# Nanobody variants against ribosomal protein S18 acetylase RimI-like enzyme

Target: MGFQLRQATPEDAEALVLMHTQAHEECYAHLLPPEFFAARRASLPERIEKRRPYLDTTEPRIIALDEEGQIVGLADSGSGRDPDKADELELYSIYTLSSTYGSGLGRSLLEAAIGDDPACLWVFENNPRARAFYEKNGFRPDGVSKVTGPGWGNQPELRMVRD

Starting nanobody, numbered sequentially: QVKLQQSGGGLVQPGGSLRLSCAASESVTGINLMGWYRQAPGNQRELVATIIYNGKINYADSVKGRFTISRDNAKNTVYLQMNNLEPGDTAVYYCNLFVLLPRGFWVDYWGQGTQVTVSS

Predicted starting complex, target first:
Amino acid sequence: MGFQLRQATPEDAEALVLMHTQAHEECYAHLLPPEFFAARRASLPERIEKRRPYLDTTEPRIIALDEEGQIVGLADSGSGRDPDKADELELYSIYTLSSTYGSGLGRSLLEAAIGDDPACLWVFENNPRARAFYEKNGFRPDGVSKVTGPGWGNQPELRMVRD
Amino acid sequence: QVKLQQSGGGLVQPGGSLRLSCAASESVTGINLMGWYRQAPGNQRELVATIIYNGKINYADSVKGRFTISRDNAKNTVYLQMNNLEPGDTAVYYCNLFVLLPRGFWVDYWGQGTQVTVSS
């Protein structure tokens, strides 16, 4: 498979949010109930328009396009959101559609979003595929963890870092 | 979780002014967008104004030049200054916080709603 990586723009908001919504469905169907995903689909028009200004930035908002021009991957990064990571780089998200698994796209997106730089990220403890991917790319748990709220299945999550 | 407490609103004559406030129960840091939406009876909820964490502002065309959104990060509060109000501005106004959580989840928090009535 051939993929083109580029910076997203506000004009990509609809396609990006649709892809991101699908990626969450694929990744988390076993952790979150169907009505959670149904509600997110019902709110798409508002979420697309709210996401649009987030894309008007020079911070990495990377998308991967397949040969048909469809968005099949994304990664975004920026300044750390935790108080102890405010001066450091954080990978906010990285997702690929299941149709691209095994293609090396995840690593390409990671490199485009954070390069070889030190960074932190958060991952669900019960997401072994994601944890294995991050470990393979030099990330290790740093001992900080938390639990998501009730609306998010009370899932344990851990912070990982790469030096 | 984050709770949004709205204040302000009420009854005002055409041409009048009101200021809406919305305070978050916790510090609002990181990647977020705060905003105001409104819903009149029989209509869908519509965007009024938004301000993203980096300061960029967006207004609905119907309110440009009359409404001003601002935020005070130290008080975790967003404001909507509404000037030159018209009967068409009559609606319930909702505060919204749209936050990027870990793993790329964008989440909405909504205020309880505040009635604004422009009598004419």
């Amino acid at each position: 498979m051939g993929f083109q990586l580029r910076q997203a723009t506000p004009e990509d908001a609809e396609a990006l949010v649709l892809m991101h919504t699908q990626a969450h469905e694929e990744c988390y169907a076993h952790l979150l109930p169907p009505e959670f995903f149904a509600a997110r689909r019902a709110s798409l028009p508002e979420r697309i328009e709210k996401r649009r200004p987030y894309l008007d930035t020079t911070e990495p908002r990377i998308i991967a396009l397949d040969e048909e021009g469809q968005i099949v991957g994304l990664a975004d990064s920026g300044s750390g959101r935790d108080p102890d990571k405010a001066d450091e780089l954080e990978l906010y998200s990285i997702y690929t559609l299941s149709s691209t698994y095994g293609s090396g796209l995840g690593r390409s997106l990671l490199e485009a979003a954070i390069g070889d730089d030190p960074a932190c990220l958060w991952v669900f403890e019960n997401n072994p595929r994601a944890r294995a991917f991050y470990e393979k790319n030099g990330f290790r748990p740093d001992g900080v963890s938390k639990v998501t709220g009730p609306g998010w299945g009370n899932q344990p999550e851990l912070r990982m870092v790469r030096d | 979780q984050v709770k949004l407490q709205q204040s302000g609103g009420g009854l005002v004559q055409p041409g009048g002014s009101l200021r809406l406030s919305c305070a978050a129960s916790e510090s609002v840091t990181g990647i977020n967008l705060m905003g105001w939406y409104r819903q009149a009876p029989g209509n869908q909820r519509e965007l009024v104004a938004t301000i993203i964490y980096n300061g960029k502002i967006n207004y609905a065309d119907s309110v440009k030049g009359r409404f001003t959104i601002s935020r005070d990060n130290a008080k975790n509060t967003v404001y909507l200054q509404m000037n030159n109000l018209e009967p068409g501005d009559t609606a319930v106004y909702y505060c919204n916080l749209f936050v990027l959580l870990p793993r790329g989840f964008w989440v909405d928090y909504w205020g309880q709603g505040t009635q604004v009535t422009v009598s004419s």

All structures and binding outcomes here were computed, not measured.

## G104Y/F105H

In the binder's CDR3, G104 made backbone hydrogen bonds with target H20 and Y92, while F105 lay against target H24, Y28, F36, F124 and W152. This variant was predicted to bind far less avidly than the starting design, which stayed. No reliable pose emerged. Tyrosine may have crowded the glycine's site, or histidine may have been too polar for that aromatic patch.

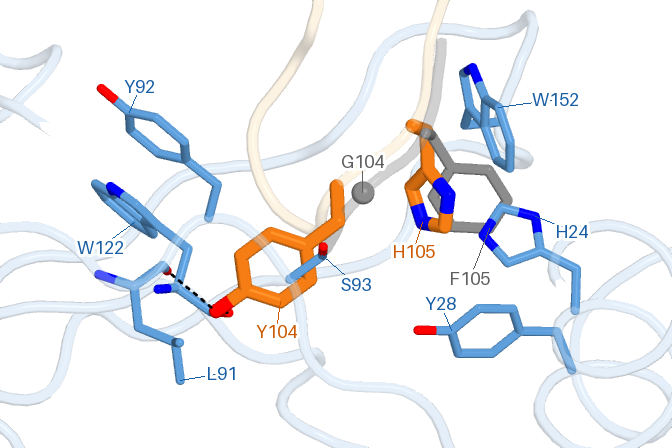
G104Y/F105H near target H24, Y28 and W152, with old side chains gray, new ones orange and target residues blue. The close-ups each come from a single predicted structure, whose polar contacts are dashed; a bond that most other predictions lack is treated as absent in the text.

## I52P/K56R/G104R

Besides G104, this changed two CDR2 residues: I52, resting on target P53 and Y54, and K56, salt-bridged to target D56. The modelled complex seemed far more loosely bound, and the swaps were dropped. Its pose was uncertain. Bulk at 104 was again suspect, though proline could also have distorted CDR2.

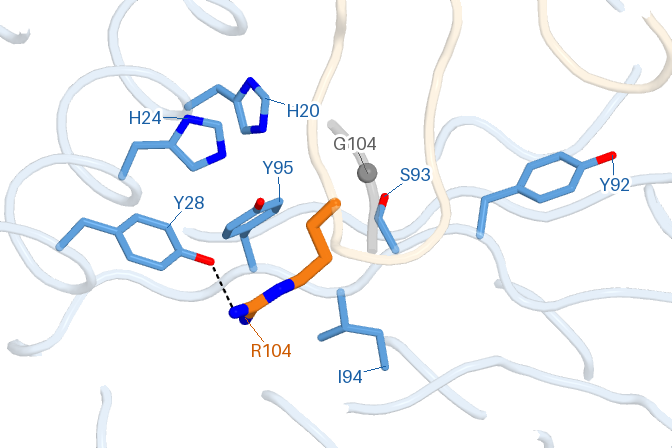
G104R among target H20, Y92 and S93.

## F98E/R103L/W106F

In CDR3, F98 touched target R47 and K50, R103 salt-bridged to target E157, and W106 leaned on target R51 and Y54. The predicted verdict was an improved binder, which became the best design so far. E98 paired with target R51, L103 settled against target Y95 and F124, and F106 kept tryptophan's contacts. An acid plausibly suited that basic helix, although no swap was tested alone.

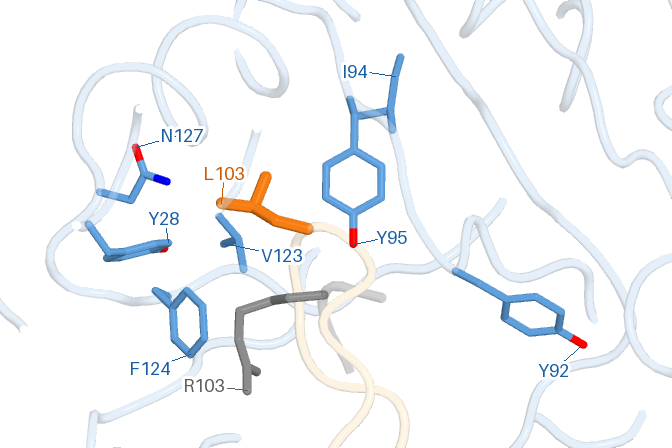
R103L beside target Y95, V123 and F124.

## N58E/L103F/F106G

Binder N58 only grazed target P53, while L103 and F106 held the contacts just described. Binding was expected to fall steeply, so nothing was kept. Without a dependable pose the cause was unclear, but glycine may have left CDR3 too flexible.

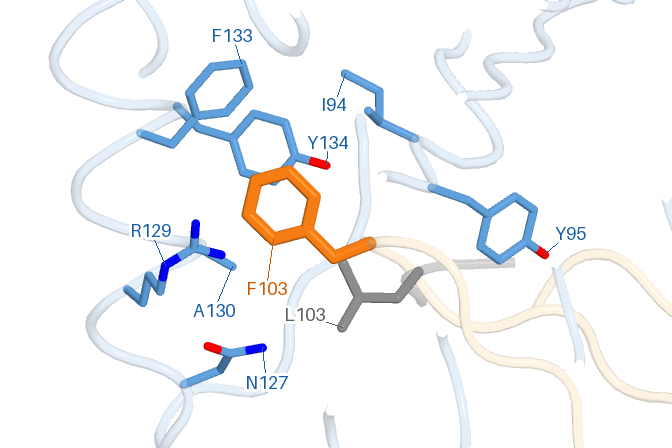
L103F near target I94, Y95 and F133.

## Y53H/F106Y

Binder Y53, in CDR2, touched target Y54 and Y92 and hydrogen-bonded to target E59 and R61; F106 lay on target R51 and Y54. Together the swaps were a predicted improvement and were carried forward. H53 sat against target R81 and hydrogen-bonded to target Y92, while Y106 touched target H20 and R51. Binder E98 also gained a salt bridge to target K50, which may have helped.

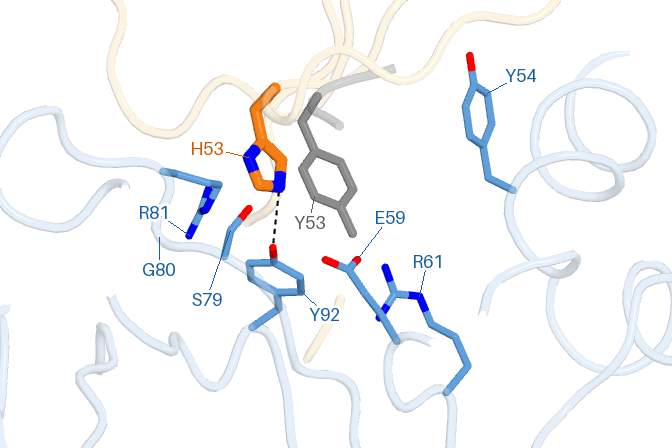
Y53H among target E59, R81 and Y92.

## H53Y/L100F/Y106W

Binder H53 and L100 both contacted target R81 and Y92, and Y106 touched target H20 and R51. The prediction was a setback, and the best design so far stood. Y53 regained its hydrogen bonds, W106 reached target H24, Y28, F124 and W152, and F100 lacked leucine's backbone bond to target R81. That loss may have mattered, but the contacts gave no clear explanation.

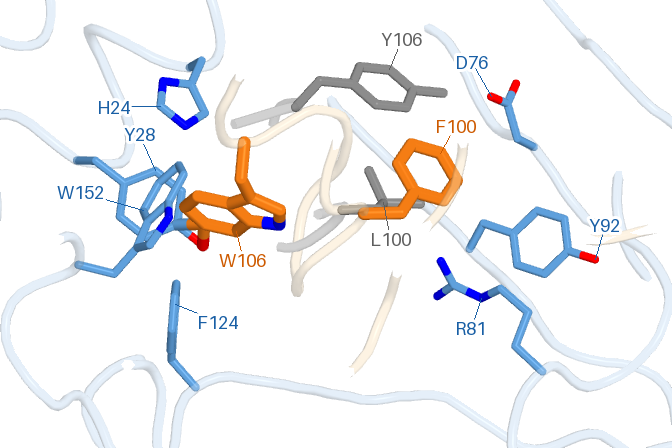
Y106W and L100F with target Y28, R81, Y92 and W152.

## P102Y/V107T

In CDR3, P102 nestled against target W122, V123, F124 and E157, and V107 against target W152. This variant was expected to bind far less avidly than the best design so far and was discarded. Y102 kept W122 but turned toward target R81, D82 and K146, while T107 scarcely reached W152. New hydrogen bonds apparently could not replace proline's compact fit and valine's nonpolar contact.

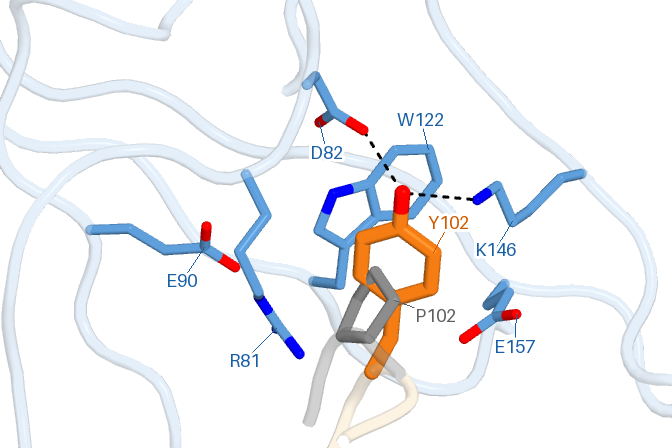
P102Y near target D82, W122 and K146, with the old binder laid onto the new pose.

## L33K/L101D/D108K

Binder L33 touched target K50, D108 salt-bridged to that lysine, and L101 rested on target F124, T148 and W152. The computed complex seemed much looser, so these swaps were dropped. No trustworthy pose remained. Two lysines near target K50 probably brought repulsion, and aspartate would be costly to bury against aromatic rings.

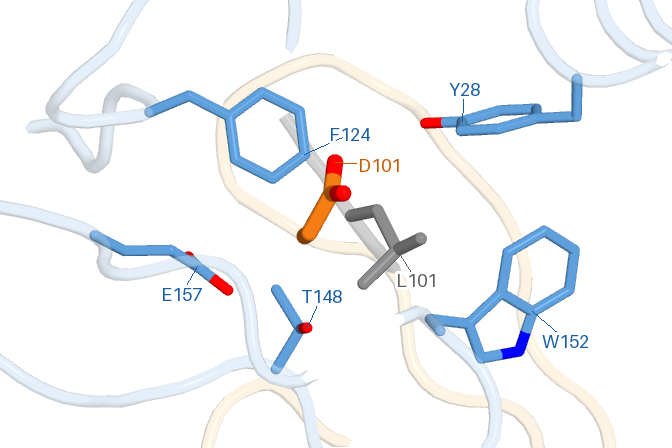
L101D by target F124, T148 and W152, with the variant laid onto the earlier design's pose.

## T50S/L103I/Y106M

Binder T50, in CDR2, touched and hydrogen-bonded to target Y54. L103 only skimmed target S93 to Y95 and N127, and Y106 met target H20 and R51. The predicted verdict was a badly impaired binder, which was set aside. S50 held no stable contact, I103 moved to target Y28, and M106 lay on target R51 and Y54. Losing threonine's hold may have contributed, as may losing binder R45's salt bridge to target E46.

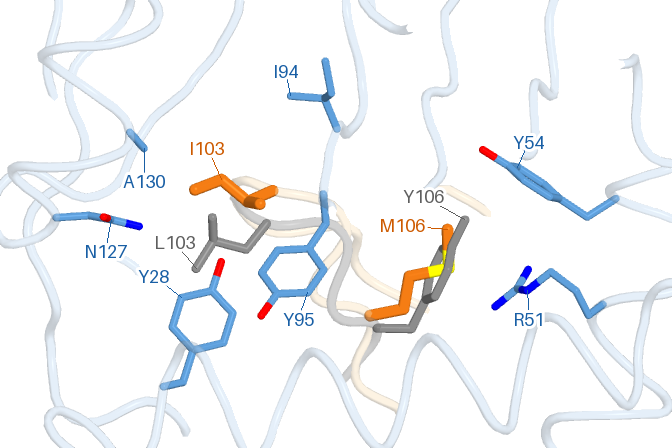
L103I/Y106M with target Y28, R51 and Y54.

## N32Y/F105P

Binder N32, in CDR1, hardly reached target R51, while F105 lay along target A23, H24, C27 and Y28. The model expected binding to drop sharply, and neither swap stayed. The pose was unreliable. Proline may have bent the CDR3 tip unfavorably, or tyrosine may have been too large at 32.

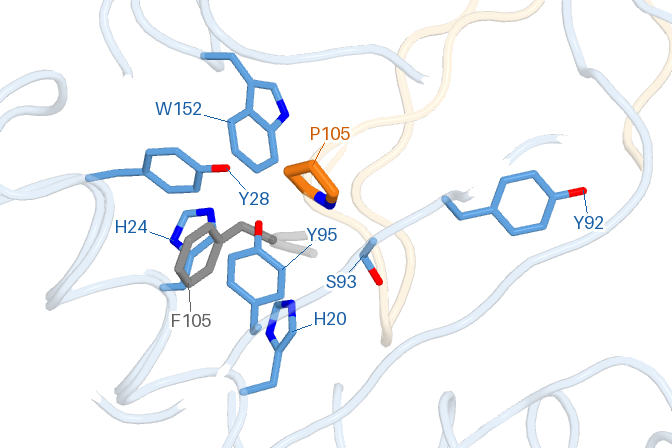
F105P near target H20, H24 and Y28.

## N32V/F105I/Y106N

Binder N32 and F105 started from those same contacts, with Y106 against target H20 and R51. These swaps were a predicted improvement for binding, giving a new best design so far. V32 reached target Y54, R81 and Y92, I105 touched target F124 and W152, and N106 hydrogen-bonded to target H20. Compact hydrophobic side chains probably fitted these aromatic surfaces well, though the credit could not be divided.

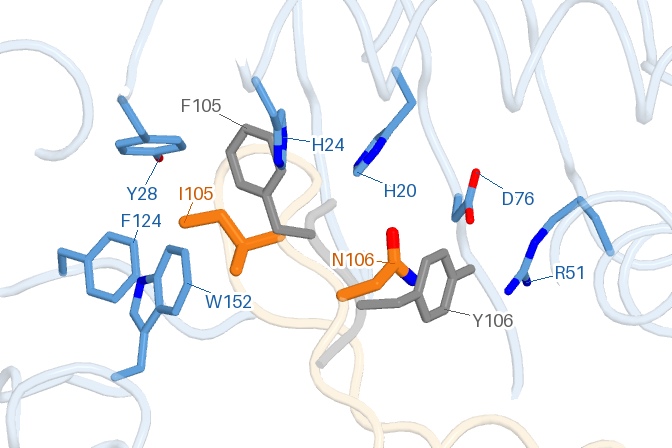
F105I/Y106N with target H20, F124 and W152.

## I52Y/H53F

Binder I52 rested on target P53 and Y54, while H53 touched target R81 and hydrogen-bonded to the backbone of target G80. The pair was a computed setback and was not kept. Y52 added a bond to target K50's backbone, but F53 could not make histidine's, and binder V32 lost target R81 and Y92. The larger rings may have displaced neighboring contacts.

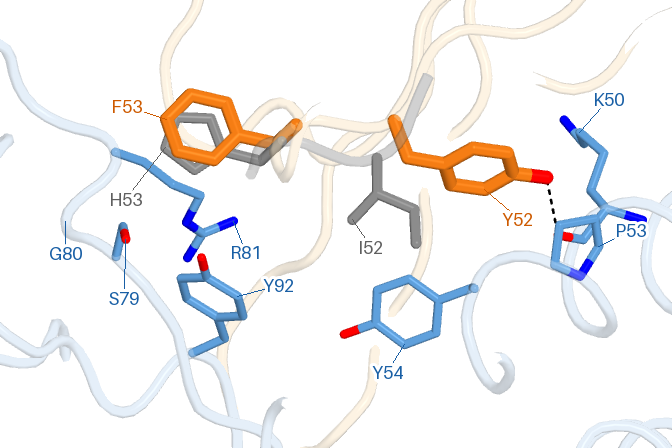
I52Y/H53F with target P53, Y54, G80 and R81.

## I31V/N54P/L103Q

Binder I31 brushed target R81, N54 hydrogen-bonded to target T57 and E59, and L103 touched target F124 with its backbone bonded to target S93. This variant was predicted to bind about as avidly as the best design so far, which was retained. All three new residues made only glancing contacts, while binder H53 gained hydrogen bonds to target S79. Either the lost contacts mattered little or that gain offset them.

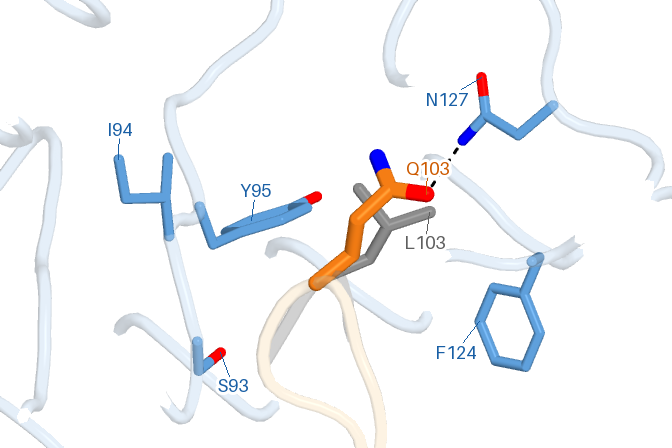
L103Q near target S93, Y95 and F124.

## G30L/L100Q/G104A

The backbones of binder G30 and L100 bonded to target R81, and that of G104 to target H20 and S93. L100's side chain lay on target D76, Y92 and S93. The modelled complex seemed far more loosely bound, so the swaps were dropped. No convincing pose formed. Even alanine may have been too large at 104, though the other swaps could also have been responsible.

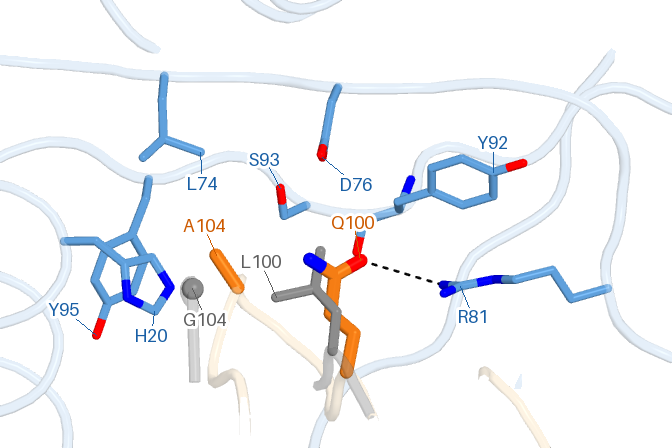
G104A and L100Q among target H20, D76, Y92 and S93.

## L33R/N54S/I105T

Binder L33 grazed target K50, N54 bonded to target T57 and E59, and I105 sat on target F124 and W152. The predicted verdict was a severely impaired binder, which was not kept. Its pose was uncertain. Arginine near target K50 and a hydroxyl against the aromatic patch were both plausible causes.

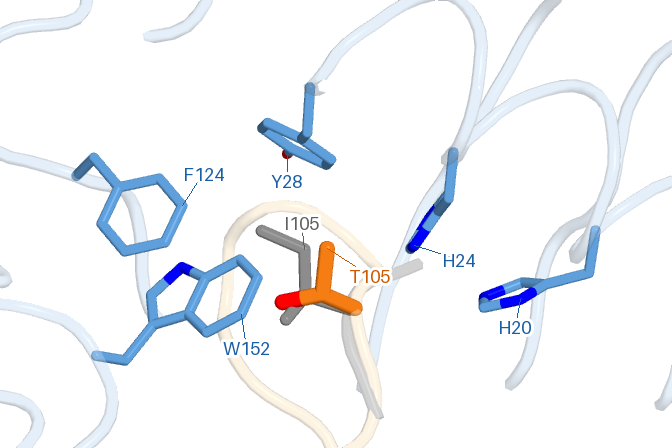
I105T by target F124 and W152, with the variant laid onto the earlier design's pose.

## What the predictions favor

The best design overall carried N32V/Y53H/F98E/R103L/F105I/W106N. It had a confidently modelled interface and was predicted to bind far better than the starting nanobody.

Its sequence: QVKLQQSGGGLVQPGGSLRLSCAASESVTGIVLMGWYRQAPGNQRELVATIIHNGKINYADSVKGRFTISRDNAKNTVYLQMNNLEPGDTAVYYCNLEVLLPLGINVDYWGQGTQVTVSS

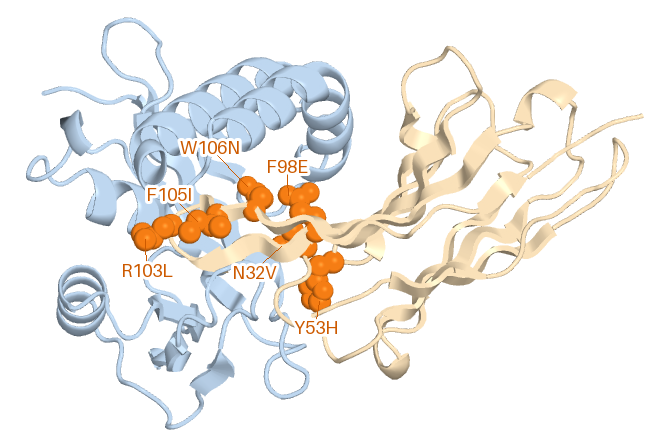
The whole final complex, target pale blue and binder pale orange, with side chains that differ from the start as orange spheres.

CDR3 carried most of the interface. The predictions favor leucine at binder 100 and 101, proline at 102, glycine at 104, and isoleucine or phenylalanine at 105, meeting target Y92, W122, F124 and W152. Acids at binder 98 and 108 complement target K50 and R51. Binder 103 and 106 accepted both polar and nonpolar residues, though not every replacement fared well.

Outside CDR3, the predictions favor valine at binder 32, threonine at 50 and isoleucine at 52 around target P53 and Y54, with histidine at 53 beside target G80 and R81. They argue against any side chain at binder 104, positive charge near target K50, and polar residues at binder 100, 101 or 105. Because swaps always came in groups, each preference remains an inference.